The binder covers a helical face of the target where a run of acidic side chains gives way to a nonpolar patch, and then to a mixed area of polar and basic groups. The target is an Hpt domain-containing protein from Oligoflexales, and the chain shown may be only one domain of it. Hpt domains typically relay phosphoryl groups in bacterial signaling.

Target sequence: MLIEVDKELEDVFPVYIRNRQEDLMNLEISLERKDFDVLKQIGHKVAGNAAGYGLQDLGKFAKDLESSAADKKLDECQKLVVQMKDYIKGLELKFV

Starting binder sequence: SQYDKLVEKAEKDPKNRRKYYEKIVLYLVGLVERVELQGDYKYVKKQLEKVKEFFKDPVFRELVIKILGEESLELLEEVLRQ

Here is the predicted structure of the unmutated complex.
Amino acid sequence: MLIEVDKELEDVFPVYIRNRQEDLMNLEISLERKDFDVLKQIGHKVAGNAAGYGLQDLGKFAKDLESSAADKKLDECQKLVVQMKDYIKGLELKFV
Amino acid sequence: SQYDKLVEKAEKDPKNRRKYYEKIVLYLVGLVERVELQGDYKYVKKQLEKVKEFFKDPVFRELVIKILGEESLELLEEVLRQ
Repeated sequence: MLIEVDKELEDVFPVYIRNRQEDLMNLEISLERKDFDVLKQIGHKVAGNAAGYGLQDLGKFAKDLESSAADKKLDECQKLVVQMKDYIKGLELKFV
Repeated sequence: SQYDKLVEKAEKDPKNRRKYYEKIVLYLVGLVERVELQGDYKYVKKQLEKVKEFFKDPVFRELVIKILGEESLELLEEVLRQ
């Protein structure tokens, strides 16, 4: 999955991804606890910023997570968190 | 740094200022999280002082709200005041 990222964001991109990996850990904990407020909050945050880093699919998964958490659809939230995790694991980057 | 170059471009090229603002605001994502997760107010304040005048521009403020939210705008302005 090749992602083209704006070169002007190159020095901040590793920090951005590290914080998303921490978000993924918090999402997994929140799924176990059925904490829909945290699922919704992280989904909203990531949906707001991911596209700017070239991560359009991550932003879409996060938006759907926010919506599914608001509707308390736990199984859908779990599927979306898996998709977000796999997306981050599969990143291949090119700074342009 | 690329942040410093973006700030300089936004100051010197008002015709394209909005696109530079958008990239600068993406750096602010990390600054908000650095305060929230690490409490590193000193470093974050240093970086925010470089863009202090941009916070007076309604275009910049609207981009911060759009990408980060109103609560983050308030946090960043509070850090600048300290």

The binder is a small helical protein of 82 residues. Its helix 1 sits by the target's acidic stretch, helix 2 crosses the nonpolar patch to the basic area, and helix 4 adds an edge contact. Every structure and every binding effect described here comes from computation; none has been measured. Each variant is compared with the working design, the best predicted binder up to that point, which is at first the starting binder.

### Variant 1: positions 9, 33 and 37

Change: p.Lys9Arg/p.Glu33Lys/p.Leu37Asn. In the working design, Lys9 forms a salt bridge with target Glu8. Glu33 hydrogen-bonds to and packs against Asn19 and forms salt bridges with Arg20 and Lys45, though it lies near the like-charged Asp23. Leu37 only grazes Asn19 and Glu22. Predicted effect on the binder's hold on the target: much looser. The model gives no reliable placement, so the new contacts are unknown. Placing a positive charge at 33 beside Arg20 and Lys45 is a plausible cause, but the three mutations are not separated here. The working design is unchanged.

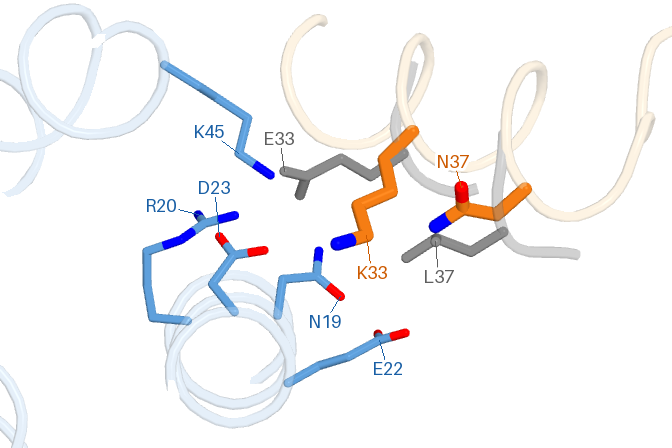
Close-up of p.Glu33Lys and p.Leu37Asn, with the old side chains in gray, the new ones in orange and target residues Asn19, Arg20, Glu22, Asp23 and Lys45 in blue. Dashes in these pictures mark polar contacts in a single prediction; the description keeps to bonds found in a majority of the models.

### Variant 2: position 6

The next mutation is p.Leu6Phe, on helix 1, where Leu6 rests against target Glu8. The p.Leu6Phe variant is predicted to engage the target far less strongly than the working design does. No dependable pose emerges, so contacts cannot explain the loss; the larger aromatic ring may simply fit poorly. Leu6 stays.

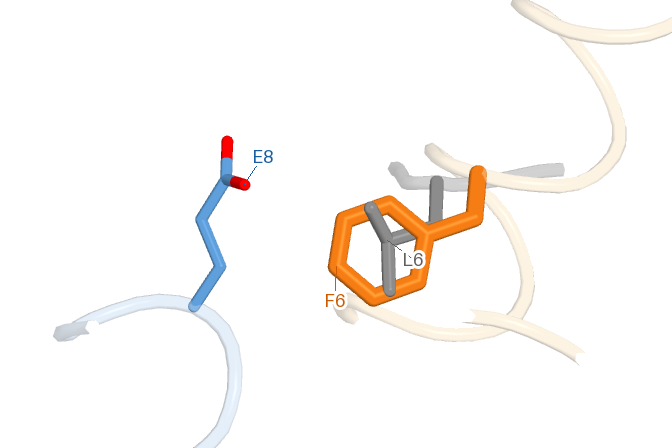
Close-up of p.Leu6Phe beside target residue Glu8.

### Variant 3: position 67

Ile67, on helix 4, packs against target Asn49 at the edge of the interface. The predicted effect of p.Ile67Thr on binding is neutral, or close to it. Thr67 still packs against Asn49, while Tyr27 elsewhere loses its hydrogen bond to Asp11. The kept contact probably matters more here than the side chain's greater polarity. Ile67 is retained.

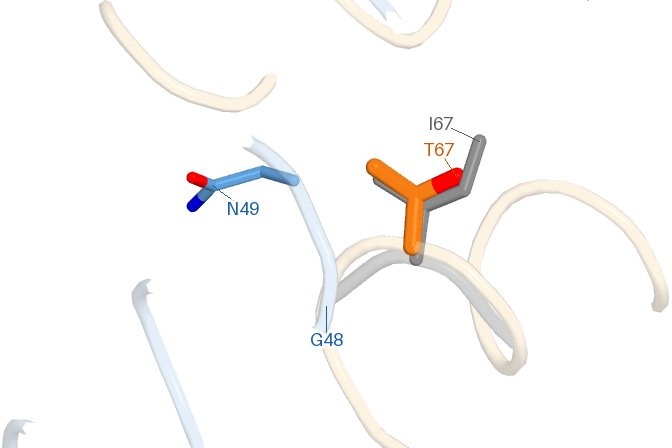
Close-up of p.Ile67Thr near target residues Gly48 and Asn49.

### Variant 4: position 26

Leu26, on helix 2, packs against target Leu9, Gly52 and Tyr53, and its backbone hydrogen-bonds to Tyr53. The p.Leu26Ile variant looks like a worse binder than the working design, by prediction. Ile26 keeps these contacts and adds Asn49, but the whole pose shifts: Lys9 loses its salt bridge with Glu8, and Gln2 trades its contacts with Asp11 for packing on Lys7. The differently branched side chain may favor this less suitable placement. Leu26 stays.

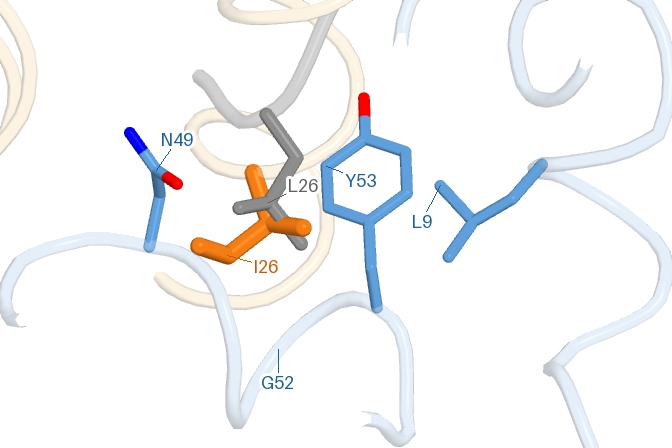
Close-up of p.Leu26Ile with target residues Leu9, Asn49, Gly52 and Tyr53.

### Variant 5: position 33

Here p.Glu33Lys is tested alone, replacing the side chain that bonds with Asn19, Arg20 and Lys45. Introduce p.Glu33Lys and what you get is a large predicted decline in binding. The pose is again unreliable. The likely reason is charge: lysine would face two basic target residues where glutamate pairs with them. Glu33 is kept.

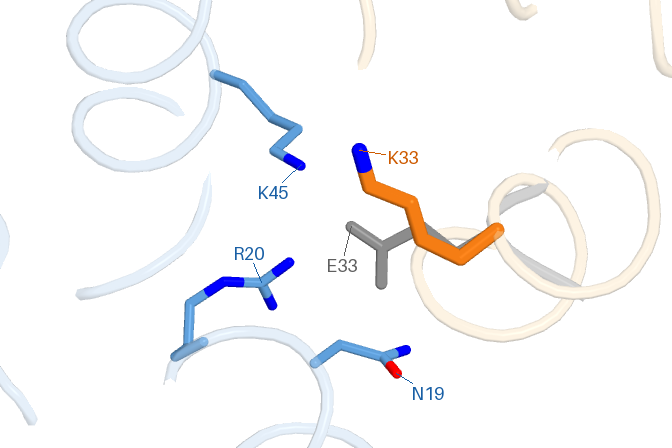
Close-up of p.Glu33Lys, laid onto the earlier design's pose, with target residues Asn19, Arg20 and Lys45.

### Variant 6: position 5

Lys5 is on helix 1 and has no lasting contact with the target. Variant p.Lys5Ser behaves as an improved binder in the predictions. Ser5 makes no steady contact either, but nearby Gln2 gains side-chain hydrogen bonds to the backbone of Lys7 and Asp11. The benefit may therefore be indirect, though the contacts do not settle it. Ser5 is carried forward into the working design.

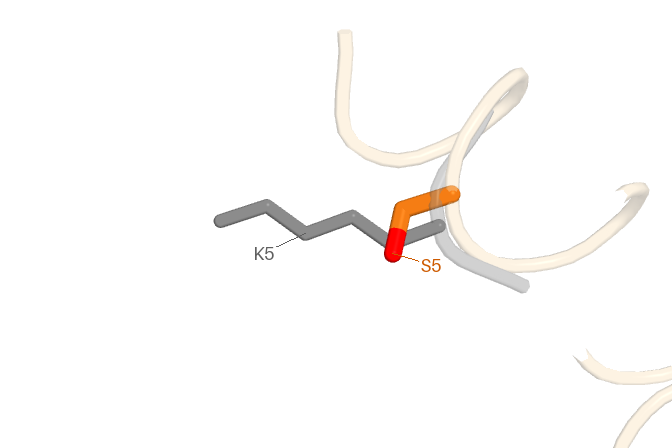
Close-up of p.Lys5Ser, with no target residue near enough to be drawn.

### Variant 7: positions 26, 29 and 33

Change: p.Leu26Ile/p.Val29Asn/p.Glu33Phe. Leu26 packs on Leu9, Gly52 and Tyr53, Val29 packs on Tyr16 and Asn49, and Glu33 holds Asn19, Arg20 and Lys45. Predicted effect on the binder's hold on the target: much looser. No trustworthy pose is available. Phenylalanine cannot supply the negative charge of Glu33, which may contribute, but the shares of the three mutations remain unknown. None is adopted.

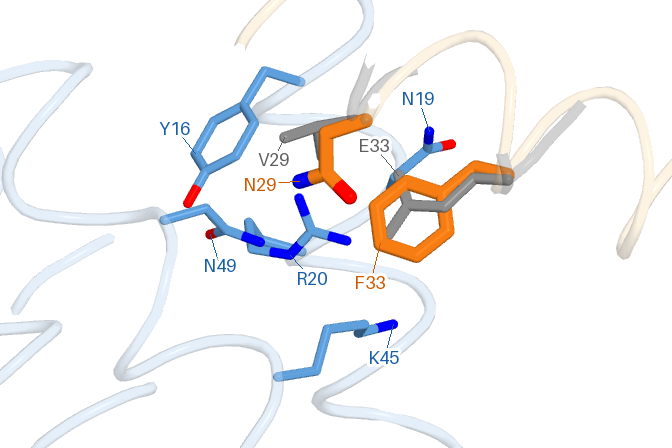
Close-up of p.Val29Asn and p.Glu33Phe, laid onto the earlier design's pose, with target residues Tyr16, Asn19, Arg20, Lys45 and Asn49.

### Variant 8: position 33

The mutation p.Glu33Ser replaces the same acidic partner of Arg20 and Lys45 with a small polar residue. The p.Glu33Ser variant is predicted to engage the target far less strongly than the working design does. Its placement is uncertain. Serine is polar but uncharged, so it cannot form the salt bridges, a likely reason for the loss. Glu33 remains.

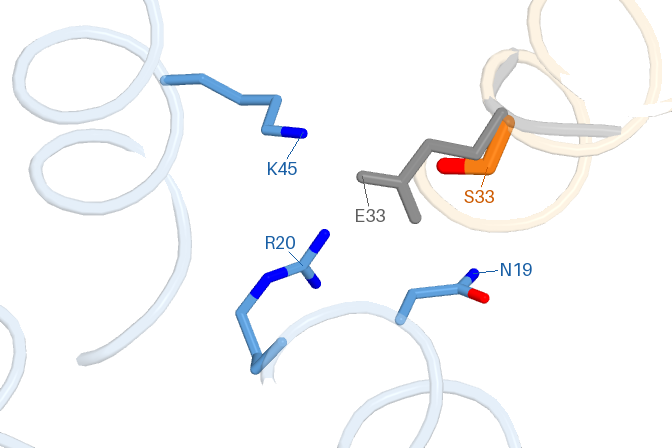
Close-up of p.Glu33Ser, laid onto the earlier design's pose, with target residues Asn19, Arg20 and Lys45.

### Variant 9: position 23

Lys23, on helix 2, packs against target Asp6 and Glu8 and forms salt bridges with both. The predicted effect of p.Lys23Glu on binding is strongly negative. No firm pose results. Glutamate would probably be repelled by the two acidic residues that lysine attracts. Lys23 stays.

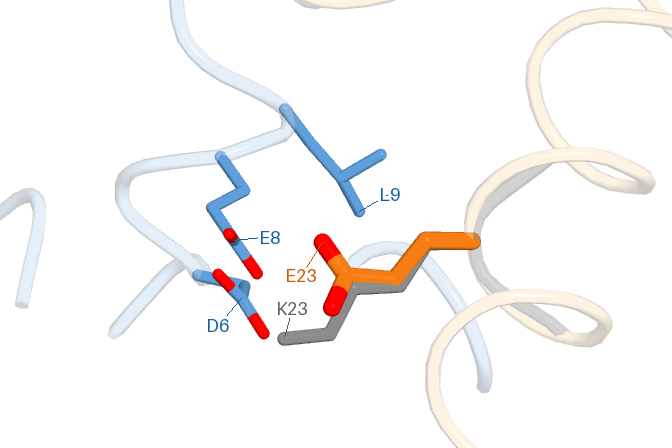
Close-up of p.Lys23Glu, laid onto the earlier design's pose, with target residues Asp6, Glu8 and Leu9.

### Variant 10: position 37

Leu37 lies toward the far end of helix 2 and makes only slight contact with target Asn19. The p.Leu37Met variant looks like a better binder than the working design, by prediction. Met37 packs against both Asn19 and Glu22. Its longer, flexible nonpolar side chain probably reaches more of this surface. Met37 joins Ser5 in the working design.

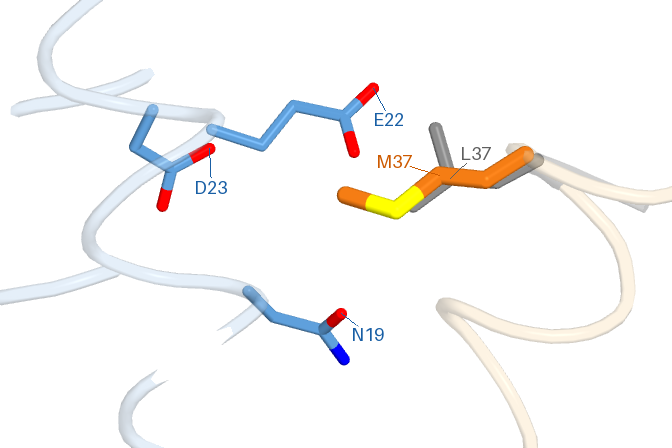
Close-up of p.Leu37Met with target residues Asn19, Glu22 and Asp23.

### Variant 11: positions 27, 30 and 53

Tyr27 packs on target Leu9, Asp11 and Val12, and hydrogen-bonds to Asp11 and the backbone of Glu8. Gly30, also on helix 2, and Glu53, on helix 3, have no steady target contact. Introduce p.Tyr27Phe/p.Gly30Val/p.Glu53Asp and what you get is a predicted improvement in binding. Phe27 keeps its packing on Leu9 and Val12 but loses the hydrogen bonds; Val30 now packs on Val12, Val15 and Tyr16; Asp53 still touches nothing steadily. The backbone hydrogen bond from Gln2 to Asp11 is also lost. Added nonpolar packing may outweigh these losses, but the mutations are not tested singly. All three are carried forward.

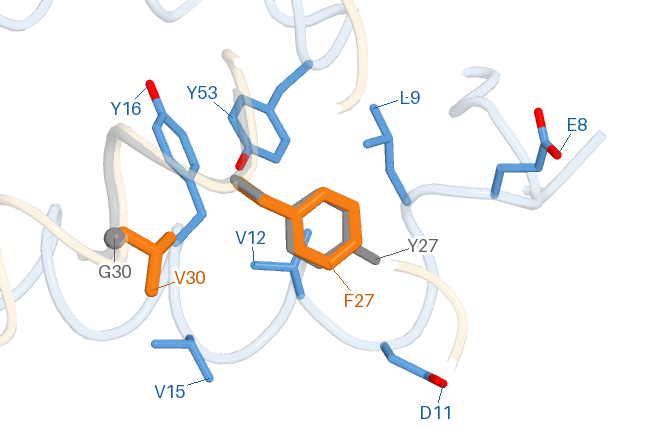
Close-up of p.Tyr27Phe and p.Gly30Val with target residues Glu8, Leu9, Asp11, Val12, Val15, Tyr16 and Tyr53.

### Variant 12: position 33

In p.Glu33His, a ring replaces the acidic side chain that pairs with Arg20 and Lys45 and bonds to Asn19. Variant p.Glu33His behaves as a severely compromised binder in the predictions. The pose is not dependable. Histidine is neutral or positively charged, never negative, so it probably cannot replace glutamate beside two basic residues. Glu33 is kept.

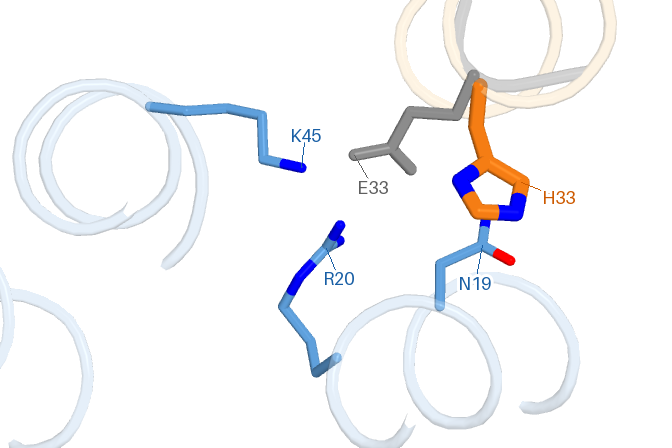
Close-up of p.Glu33His, laid onto the earlier design's pose, with target residues Asn19, Arg20 and Lys45.

### Variant 13: positions 2, 26 and 67

Change: p.Gln2Lys/p.Leu26Phe/p.Ile67Gln. Gln2 packs on Glu8 and Asp11 and hydrogen-bonds to the backbone of Lys7, Glu10 and Asp11; Leu26 packs on Leu9, Gly52 and Tyr53; Ile67 packs on Asn49. Predicted effect on the binder's hold on the target: much looser. Lys2 gains a salt bridge with Glu10, and Phe26 keeps the contacts of Leu26, but Gln67 only skims the surface. Lys23 loses packing on Asp6, and Glu33 on Asn19. Weaker packing may contribute, though no single mutation can be blamed. The working design stands.

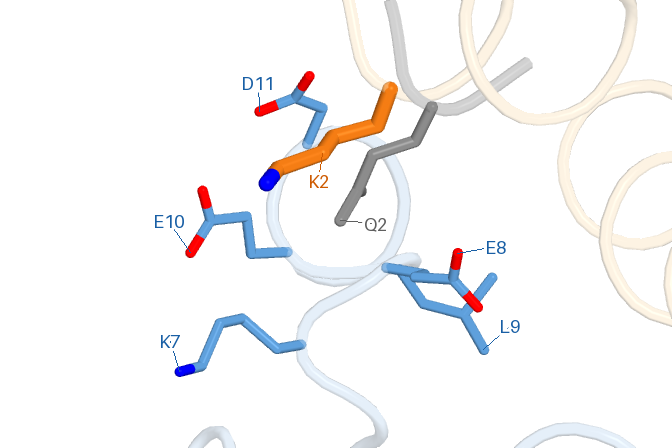
Close-up of p.Gln2Lys with target residues Lys7, Glu8, Leu9, Glu10 and Asp11.

### Variant 14: position 33

The mutation p.Glu33Asp shortens the side chain that engages Asn19, Arg20 and Lys45 but keeps its negative charge. The p.Glu33Asp variant is predicted to engage the target about as strongly as the working design does. Asp33 retains the hydrogen bond and packing with Asn19 and both salt bridges, which fits the idea that charge matters most here. Glu33 stays, as there is no clear gain.

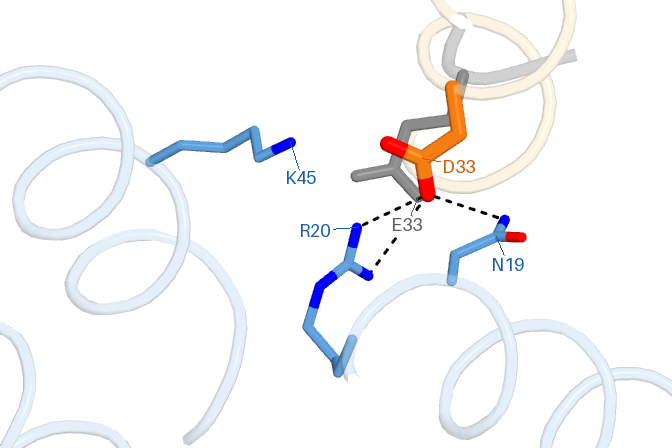
Close-up of p.Glu33Asp with target residues Asn19, Arg20 and Lys45.

### Variant 15: position 29

Val29, near the middle of helix 2, packs on target Tyr16 and Asn49. The predicted effect of p.Val29His on binding is strongly negative. His29 keeps both contacts and adds packing and a hydrogen bond with Tyr53, yet Lys23 loses packing on Asp6 and Glu33 on Asn19. A larger, more polar side chain may disturb its surroundings, but the contacts explain the size of the loss only in part. Val29 remains.

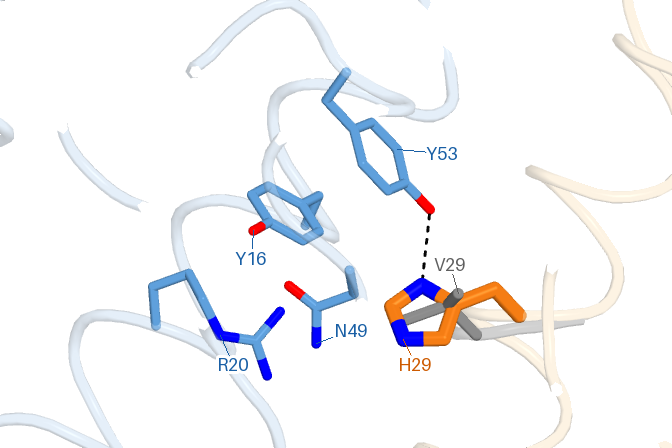
Close-up of p.Val29His with target residues Tyr16, Arg20, Asn49 and Tyr53.

### Variant 16: position 67

The mutation p.Ile67Val trims the nonpolar side chain that packs on target Asn49. The p.Ile67Val variant looks like neither a clearly better nor a clearly worse binder than the working design, by prediction. Val67 still packs on Asn49, as expected of a slightly smaller residue of the same character. Ile67 is retained.

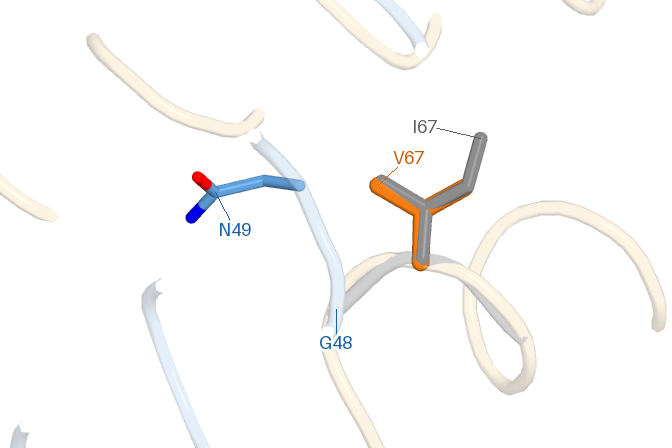
Close-up of p.Ile67Val with target residues Gly48 and Asn49.

### Variant 17: position 26

Leu26 still packs on target Leu9, Gly52 and Tyr53, with its backbone hydrogen-bonded to Tyr53. Introduce p.Leu26Tyr and what you get is a predicted decline in binding. Tyr26 keeps every one of these contacts and adds Asn49, while Gln2 gains a backbone hydrogen bond to Asp11. The contacts therefore do not explain the loss; the bulk of the polar-tipped ring may carry a cost they do not show. Leu26 stays.

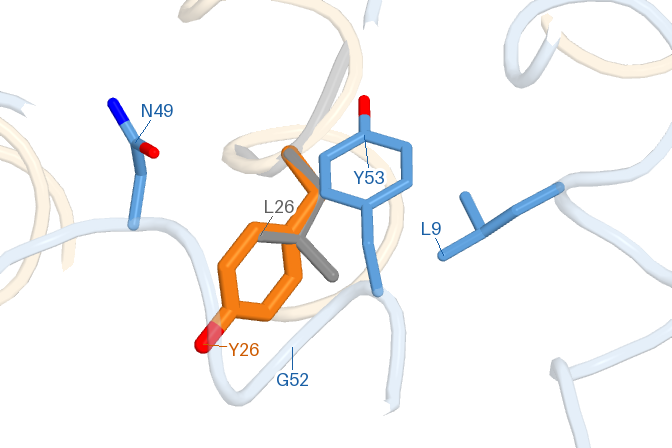
Close-up of p.Leu26Tyr with target residues Leu9, Asn49, Gly52 and Tyr53.

### The final design and what the target favors

The best design overall is the one set by variant 11, carrying Ser5, Phe27, Val30, Met37 and Asp53. It is predicted to bind far more strongly than the starting binder.

Final binder sequence: SQYDSLVEKAEKDPKNRRKYYEKIVLFLVVLVERVEMQGDYKYVKKQLEKVKDFFKDPVFRELVIKILGEESLELLEEVLRQ

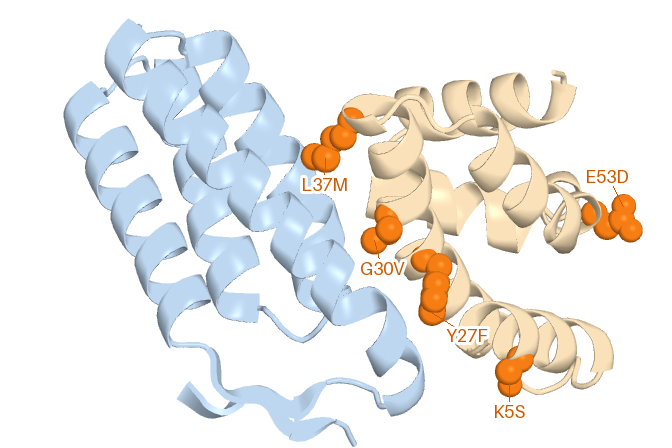
The whole final complex, with the target in pale blue, the binder in pale orange and the side chains that differ from the start as orange spheres.

The predictions favor a binder that matches the target's charges at both ends and packs nonpolar side chains between them. Position 33 needs an acidic residue to face Arg20 and Lys45: aspartate serves about as well as glutamate, whereas lysine, serine and histidine each bring a large predicted loss. Position 23 favors lysine beside Asp6 and Glu8, and an acidic residue there should be avoided.

Between these ends, position 26 favors leucine over isoleucine or tyrosine, even though both retain its contacts. Position 29 favors valine over histidine, and position 6 leucine over phenylalanine. Methionine at 37 improves the predicted fit against Asn19 and Glu22. Phe27 and Val30 suit the patch around Leu9, Val12, Val15 and Tyr16, but they arrive together with Asp53, so their separate worth is unknown.

Position 67 is more forgiving: isoleucine, valine and threonine all pack on Asn49 with similar predicted binding, while glutamine appears only in a poor combination. Serine at 5 helps without touching the target. A wider lesson is that added contacts alone are a weak guide, since His29 and Tyr26 both gain some and are still predicted to bind less well.